Client: My target is mouse large ribosomal subunit protein uL11: MPPKFDPNEVKVVYLRCTGGEVGATSALAPKIGPLGLSPKKVGDDIAKATGDWKGLRITVKLTIQNRQAQIEVVPSASALIIKALKEPPRDRKKQKNIKHSGNITFDEIVNIARQMRHRSLARELSGTIKEILGTAQSVGCNVDGRHPHDIIDDINSGAVECPAS

My starting design is a 71-residue minibinder: DDERRRERNRERRRALRKAMLERAIDEDSRAEAEAAIDQFIFFEAMFDDDDDDEEFDRFMDELQEILQEYQ

Co-folded model of the target and the binder:
Amino acid sequence: MPPKFDPNEVKVVYLRCTGGEVGATSALAPKIGPLGLSPKKVGDDIAKATGDWKGLRITVKLTIQNRQAQIEVVPSASALIIKALKEPPRDRKKQKNIKHSGNITFDEIVNIARQMRHRSLARELSGTIKEILGTAQSVGCNVDGRHPHDIIDDINSGAVECPAS
Amino acid sequence: DDERRRERNRERRRALRKAMLERAIDEDSRAEAEAAIDQFIFFEAMFDDDDDDEEFDRFMDELQEILQEYQ
């Protein structure tokens, strides 16, 4: 018999998965079966909750209480940048000759910074933007066709103006 | 070269994860530990490393054990 679990106790489980995939049931069972949850149901719920992240490696956070699981995607800055790189084609149908660009727009960087404002240590949005630009440099992509470091320099010099929020 | 750069990145990743585990032990509440973990995941620059899955699972298991110690 699995260990007895107090259903009123809050438990948090983090796991990495590929977004939109249902096939993580066997990987889930050791982590959540002892907590009284169905690995198949939770796996289906994860696949539904991560549909916007299809094909990306992401971290999900399960908050488990009263035999119920709340599922939250915990995005990384790199995952958000990579997601933005894969979105240049607008066609829902995949085309065999999809042209991928190692380039993201500054507006997309700002949008990522806004989403992650509450997770940032920076006092201003411009600081969060510079953190995301640093991540873009690590990913190896350009921003508006330029090196991310050059844009960081322009923000520091005032040549590029960042939104306050 | 690329192989040395990858090894240096793995070493840094391991050190950051160890520091995160130590931080998670010292937080005042489960909610604060979770917030610290979420912030860590957001800024972790570990994207194209196919060899990381096993180490990541072990890291997550250690975090889960730490979170179990909170009320």

How does it sit?

Consultant: Every structure and effect here is computed from a model of the interface, not measured. The binder's second helix lays Ile37 and Ile41 against target Tyr14, and Phe42 against target Ala77, Met116 and Arg119. Its third helix follows the target strand from Lys11 to Arg16.

Client: With that as the baseline, what does p.Phe43Tyr/p.Arg58Ala do?

Consultant: Binder Phe43 rests on target Ser120 and Glu131, while Arg58 has no stable partner. The variant is less likely to bind, by the model. It has no reliable placement, so contacts cannot show which mutation is responsible.

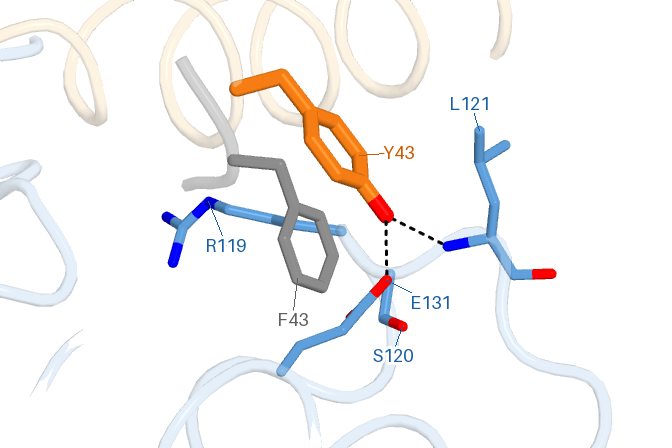
The p.Phe43Tyr site, with the old side chain gray, the new one orange, and target residues including Ser120 and Glu131 blue. Dashes in these pictures mark polar contacts in a single prediction; the text goes by what most predictions agree on, which may be fewer bonds.

Client: And p.Ala19Phe/p.Phe43Tyr/p.Glu44Ile?

Consultant: Besides Phe43, this replaces binder Ala19, which makes no lasting contact, and Glu44, which grazes target Arg16 and Ser78. Predicted binding is greatly reduced. The pose is uncertain, though removing an acid near the target's arginine may contribute.

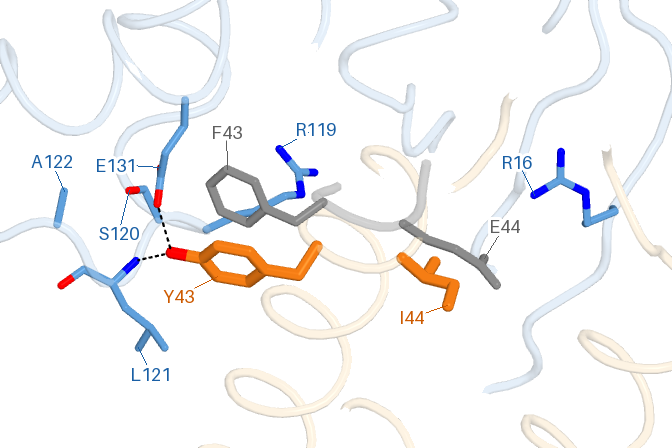
Mutations p.Phe43Tyr/p.Glu44Ile, with target Arg16, Leu121 and Glu131.

Client: What about p.Arg17Asp/p.Arg30Phe/p.Gln39Tyr?

Consultant: Binder Arg17 sits near the similarly charged target Arg16, Arg30 hydrogen-bonds to the backbone of target Val10, and Gln39 brushes target Arg119 and Ser120. The combination is computed to be highly unfavorable. No dependable pose emerges, and any relief of charge repulsion is apparently outweighed.

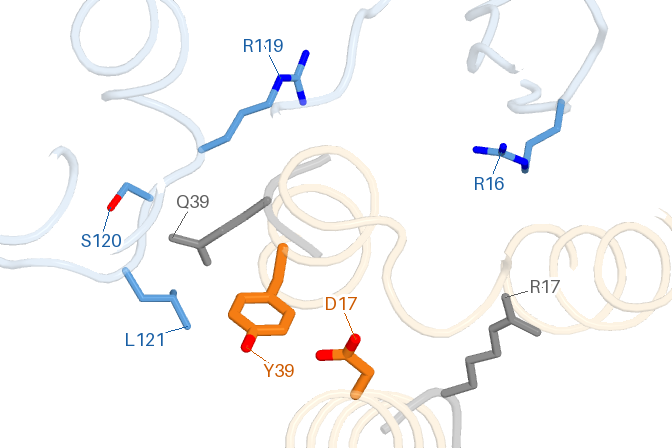
Mutations p.Arg17Asp/p.Gln39Tyr, with target Arg16, Arg119 and Ser120.

Client: How does p.Ala19Phe/p.Asp38Tyr/p.Phe43Tyr fare?

Consultant: Binder Asp38 hydrogen-bonds to target Tyr14 and pairs with target Lys61, but lies near the acidic target Glu72. Predicted binding is improved, making this the baseline. Binder Tyr38 lies against target Tyr14, Val74 and Arg119. Binder Phe19 and Tyr43 both meet target Leu121, and Tyr43 hydrogen-bonds to its backbone and to target Glu131. Covering that leucine plausibly helps, but the same two mutations also accompany p.Glu44Ile, so context matters.

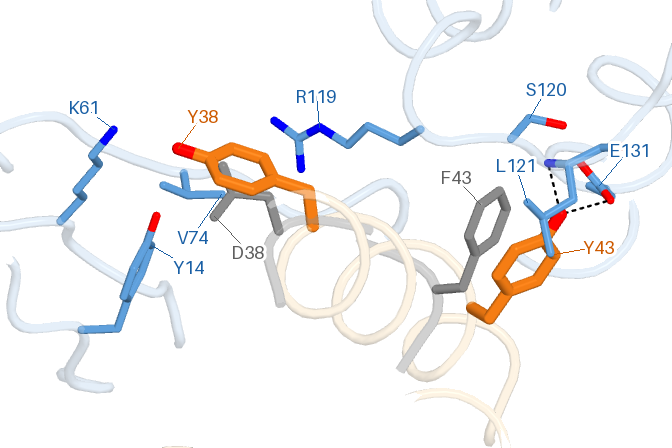
Mutations p.Asp38Tyr/p.Phe43Tyr, with target Tyr14, Arg119, Leu121 and Glu131.

Client: What follows from p.Glu27Ala/p.Asp48Thr?

Consultant: Binder Glu27, in a loop, has no regular partner, and Asp48 leans on target Ser138. The pair is predicted to stabilize the complex and is carried forward. Neither new residue holds a contact, but binder Met20 reaches target Leu121 and Tyr38 hydrogen-bonds to target Lys61, so the benefit may be indirect.

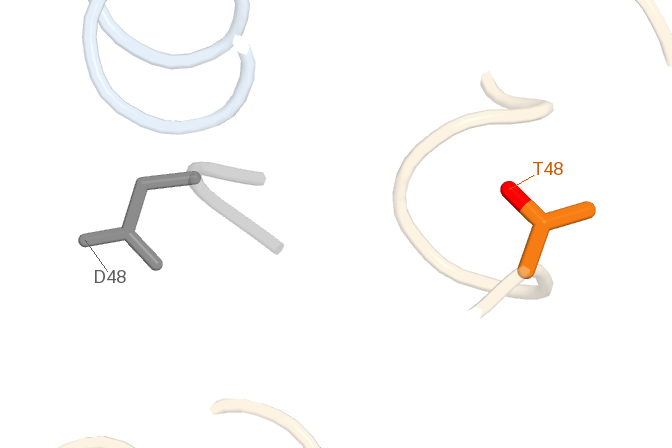
The p.Asp48Thr site, with the old binder overlaid on the new pose and no target residue nearby.

Client: And p.Ala31Arg/p.Glu55Asp?

Consultant: Neither original residue engages the target consistently. The variant is predicted to be severely damaging. The replacements make no firm contacts either, leaving the result unexplained, although aspartate generally suits helices less than glutamate does.

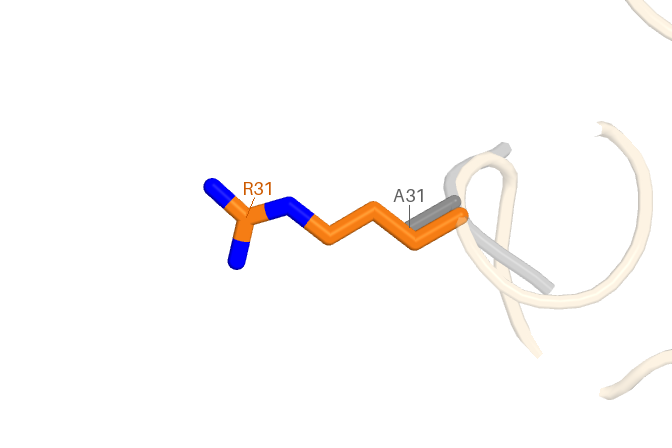
The p.Ala31Arg site, with no target residue nearby.

Client: What of p.Glu44Ile/p.Ala45Gly/p.Gln64Glu?

Consultant: Binder Glu44 now forms a salt bridge with target Arg16 and hydrogen bonds with target Ser76 and Ser78. Binder Ala45 skims target Ser78 and Thr135, and Gln64 bonds to the backbone of target Tyr14. Predicted binding is reduced. Binder Glu64 keeps that bond and pairs with target Lys31, but Ile44 loses the polar network. That loss, or glycine loosening the helix, could be responsible.

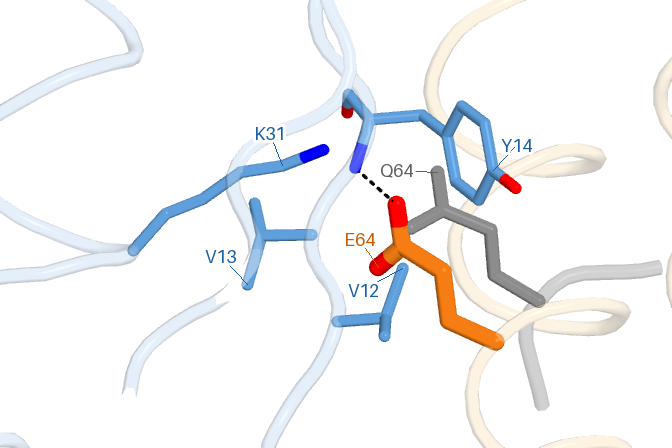
Mutation p.Gln64Glu, with target Tyr14 and Lys31.

Client: How about p.Phe19Asn/p.Arg30Glu/p.Phe56Ile?

Consultant: Binder Phe19 covers target Leu121, Arg30 just reaches target Val12, and Phe56 lies against target Arg16. This variant is much less likely to bind, by the model. Binder Ile56 still meets the arginine, but Asn19 and Glu30 hold nothing, and Met20 leaves target Leu121. Uncovering that leucine is one likely cost.

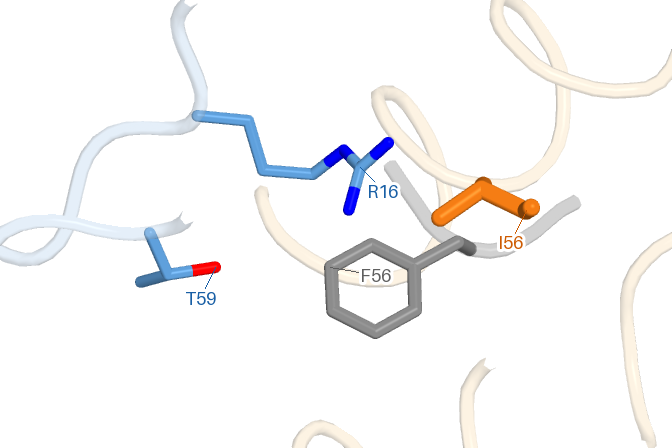
Mutation p.Phe56Ile, with target Arg16 and Thr59.

Client: What does p.Arg4Ala/p.Asp52Ala do?

Consultant: Both binder residues lack a persistent target contact. The change is computed to be favorable and joins the baseline. The alanines also lack contacts, while binder Asp53 and Asp57 engage target Arg16 and Tyr38 hydrogen-bonds to target Glu72. The helices may settle differently, but no direct cause is evident.

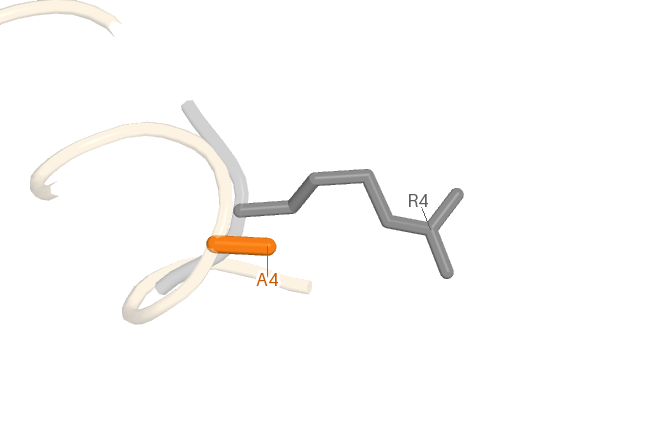
The p.Arg4Ala site, with the old binder overlaid on the new pose and no target residue nearby.

Client: And p.Tyr38Arg/p.Glu44Asp?

Consultant: Binder Tyr38 sits among target Tyr14, Glu72, Val74 and Arg119, while Glu44 links target Arg16 and Ser76. These mutations are predicted to destabilize the complex markedly. Binder Arg38 pairs with target Glu72 but approaches the target's positive Lys61 and Arg119, and Asp44 hardly reaches the former partners. Repulsion and a shorter acid probably both count.

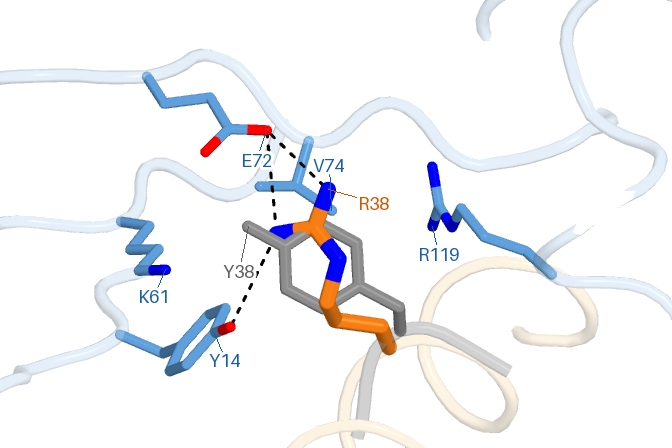
Mutation p.Tyr38Arg, with target Lys61, Glu72 and Arg119.

Client: What happens with p.Gln39Arg/p.Leu67Lys?

Consultant: Binder Gln39 rests on target Arg119, and Leu67 grazes target Tyr14. Predicted binding is sharply reduced. Binder Arg39 adds contact with target Leu121 as Met20 loses it, and Lys67 stays marginal. Extra positive charge may suit this basic surface poorly, though the contacts give no clear answer.

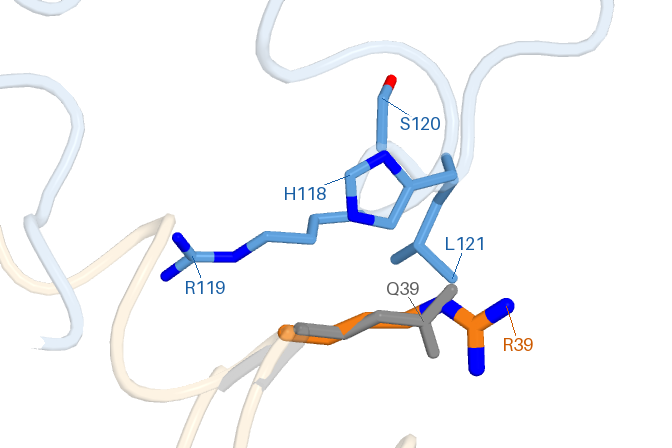
Mutation p.Gln39Arg, with target Arg119 and Leu121.

Client: And with p.Tyr43Leu/p.Glu44His?

Consultant: Binder Tyr43 hydrogen-bonds to target Leu121 and Glu131, and Glu44 holds target Arg16 and Ser76. The variant is computed to be strongly unfavorable. Leucine keeps the packing but has no hydroxyl for those bonds, and histidine only brushes target Ser76. Losing polar contacts at both sites is the likely reason.

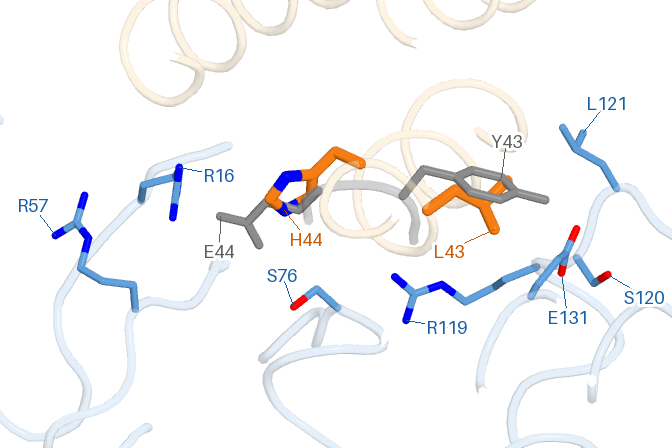
Mutations p.Tyr43Leu/p.Glu44His, with target Arg16, Ser76, Leu121 and Glu131.

Client: How does p.Tyr38Glu/p.Asp49Ser compare?

Consultant: Binder Tyr38 has its ring against target Tyr14, Val74 and Arg119, and Asp49 hydrogen-bonds to target Ser138. The pair is predicted to be advantageous and becomes the baseline. Binder Glu38 keeps that packing, hydrogen-bonds to target Tyr14 and forms salt bridges with target Lys61 and Arg119, while Ser49 makes only glancing contact. Bridging both positive residues plausibly outweighs the nearby target Glu72.

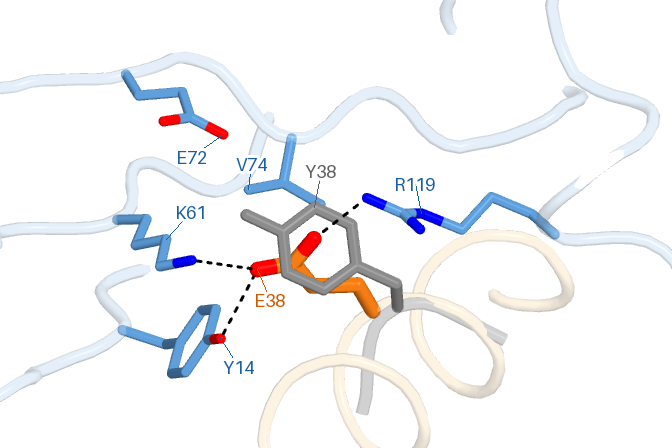
Mutation p.Tyr38Glu, with target Tyr14, Lys61, Glu72 and Arg119.

Client: What about p.Arg30Lys/p.Phe42Glu/p.Gln64Glu?

Consultant: Binder Arg30 touches target Val10, Gln64 holds target Tyr14, and Phe42 nestles among target Ala77, Met116, Arg119, Ser120 and Ile132. By the model, this variant is far less likely to bind. The binder shifts, with Glu42 pairing with target Arg119 and Lys30 and Glu64 disengaging. A charge probably cannot replace the ring in that largely nonpolar pocket.

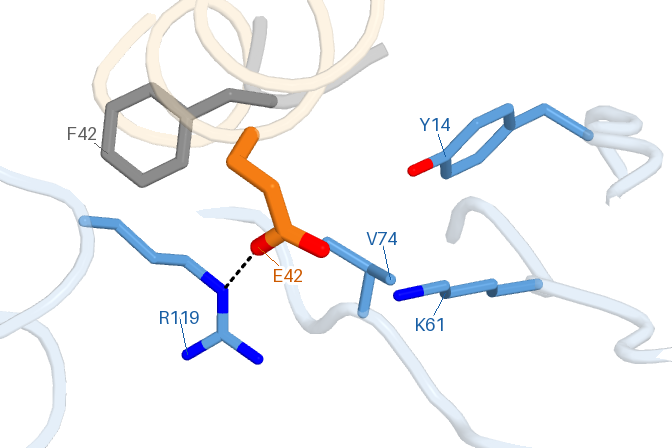
Mutation p.Phe42Glu, with the old binder overlaid on the new pose, beside target Tyr14, Lys61, Val74 and Arg119.

Client: And p.Ile41Met/p.Phe42Tyr/p.Phe56Tyr?

Consultant: Binder Ile41 contacts target Tyr14, Thr59 and Val74, Phe42 fills its pocket, and Phe56 flanks target Arg16. The set is predicted to be very damaging. The binder cannot be placed with confidence, so disrupted packing is only a guess.

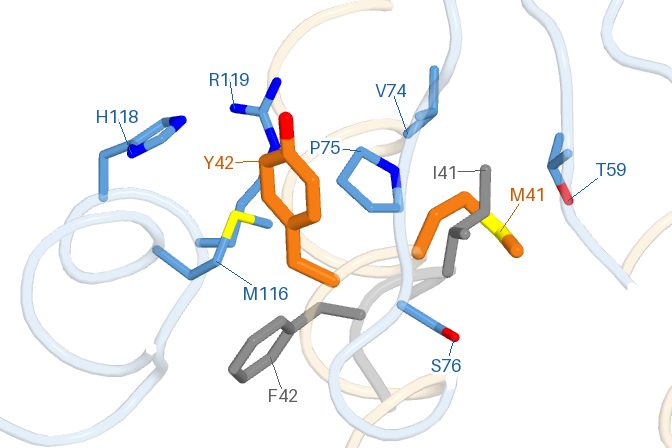
Mutations p.Ile41Met/p.Phe42Tyr, overlaid on the baseline's pose, with target Thr59, Val74, Met116 and Arg119.

Client: What comes of p.Arg30Asp/p.Phe56Trp?

Consultant: The old side chains lie against target Val10 and Arg16, respectively. Predicted binding is heavily reduced. Binder Trp56 still meets the arginine, but Asp30 loses its contact and Met60 leaves target Tyr14. Either the charge reversal or the bulkier ring could be responsible.

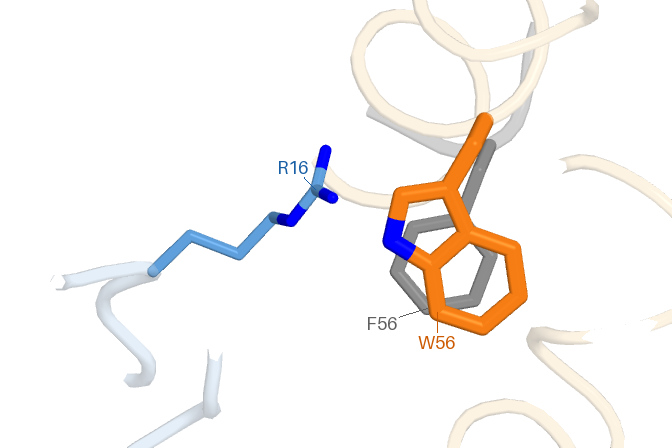
Mutation p.Phe56Trp, with target Arg16.

Client: How about p.Thr48Pro/p.Met60Leu?

Consultant: Binder Thr48 skims target Arg16, and Met60 rests on target Tyr14. The pair is predicted to destabilize the complex greatly. Binder Pro48 touches target Ser138 and Leu60 meets target Tyr14 and Arg16, but binder Glu44 loses its salt bridge. Proline may distort the helix carrying that glutamate.

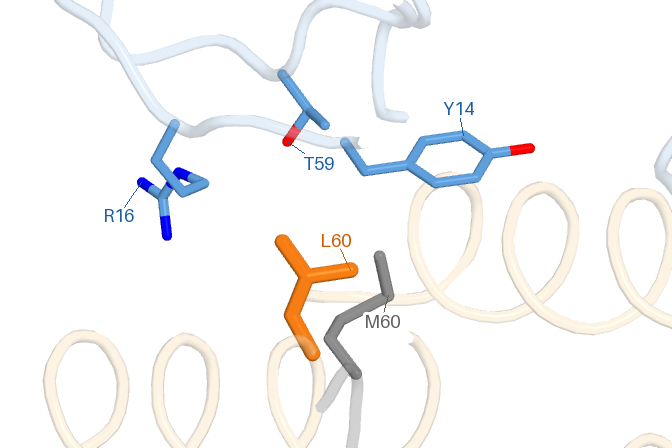
Mutation p.Met60Leu, with target Tyr14, Arg16 and Thr59.

Client: And p.Phe42Tyr/p.Leu67Ile?

Consultant: Binder Phe42 occupies the pocket by target Met116 and Ile132, and Leu67 spans target Val12 and Tyr14. This is computed to be very unfavorable. Binder Tyr42 keeps the pocket contacts and adds a hydrogen bond to target Glu131, while Ile67 and Gln64 no longer lie against target Tyr14. Burying a hydroxyl may cost more than its bond repays, or the lost packing may matter.

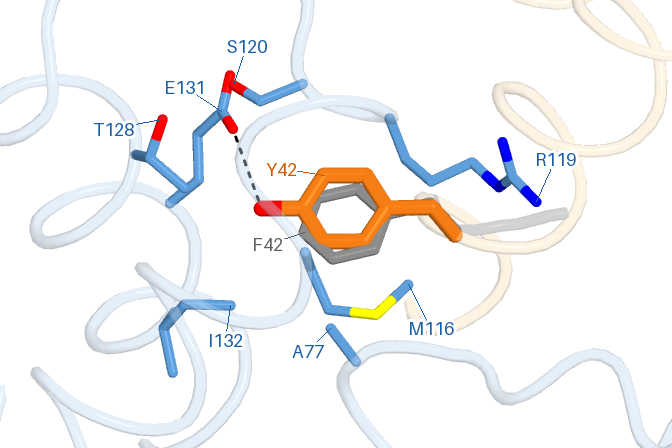
Mutation p.Phe42Tyr, with target Ala77, Met116, Glu131 and Ile132.

Client: Which design comes out best?

Consultant: The one carrying p.Arg4Ala/p.Ala19Phe/p.Glu27Ala/p.Asp38Glu/p.Phe43Tyr/p.Asp48Thr/p.Asp49Ser/p.Asp52Ala. Its predicted binding is greatly improved over the start, and its interface is modelled confidently.

Its sequence is: DDEARRERNRERRRALRKFMLERAIDADSRAEAEAAIEQFIFYEAMFTSDDADEEFDRFMDELQEILQEYQ

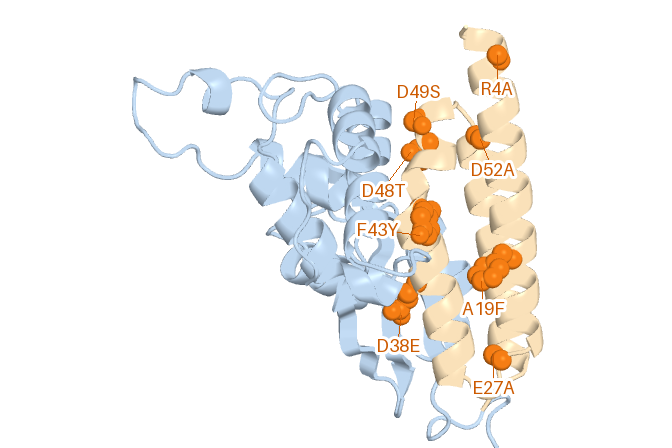
The whole final complex, with the target pale blue, the binder pale orange and side chains that differ from the start as orange spheres.

Client: So what does this target want from a binder?

Consultant: Since the mutations come in groups, individual roles are inferred. The predictions favor a nonpolar center on the second helix, with Phe42 in the pocket by target Met116 and Ile132, and Ile37 and Ile41 on target Tyr14. Beside it, they favor binder Phe19 and a hydrogen-bonding Tyr43 around target Leu121.

They also favor acids long enough to reach the target's positive charges: binder Glu38 for target Lys61 and Arg119, and binder Glu44 for target Arg16, supported by binder Asp53 and Asp57. Binder Arg30, Phe56, Met60, Gln64 and Leu67 line the target from Val10 to Arg16 and appear worth keeping.

The predictions argue against a charge or hydroxyl at binder position 42, replacing Glu44, positive residues at 38, 39 or 67, and proline in the second helix. Positions without target contacts also deserve care, since changing them can move predicted binding either way.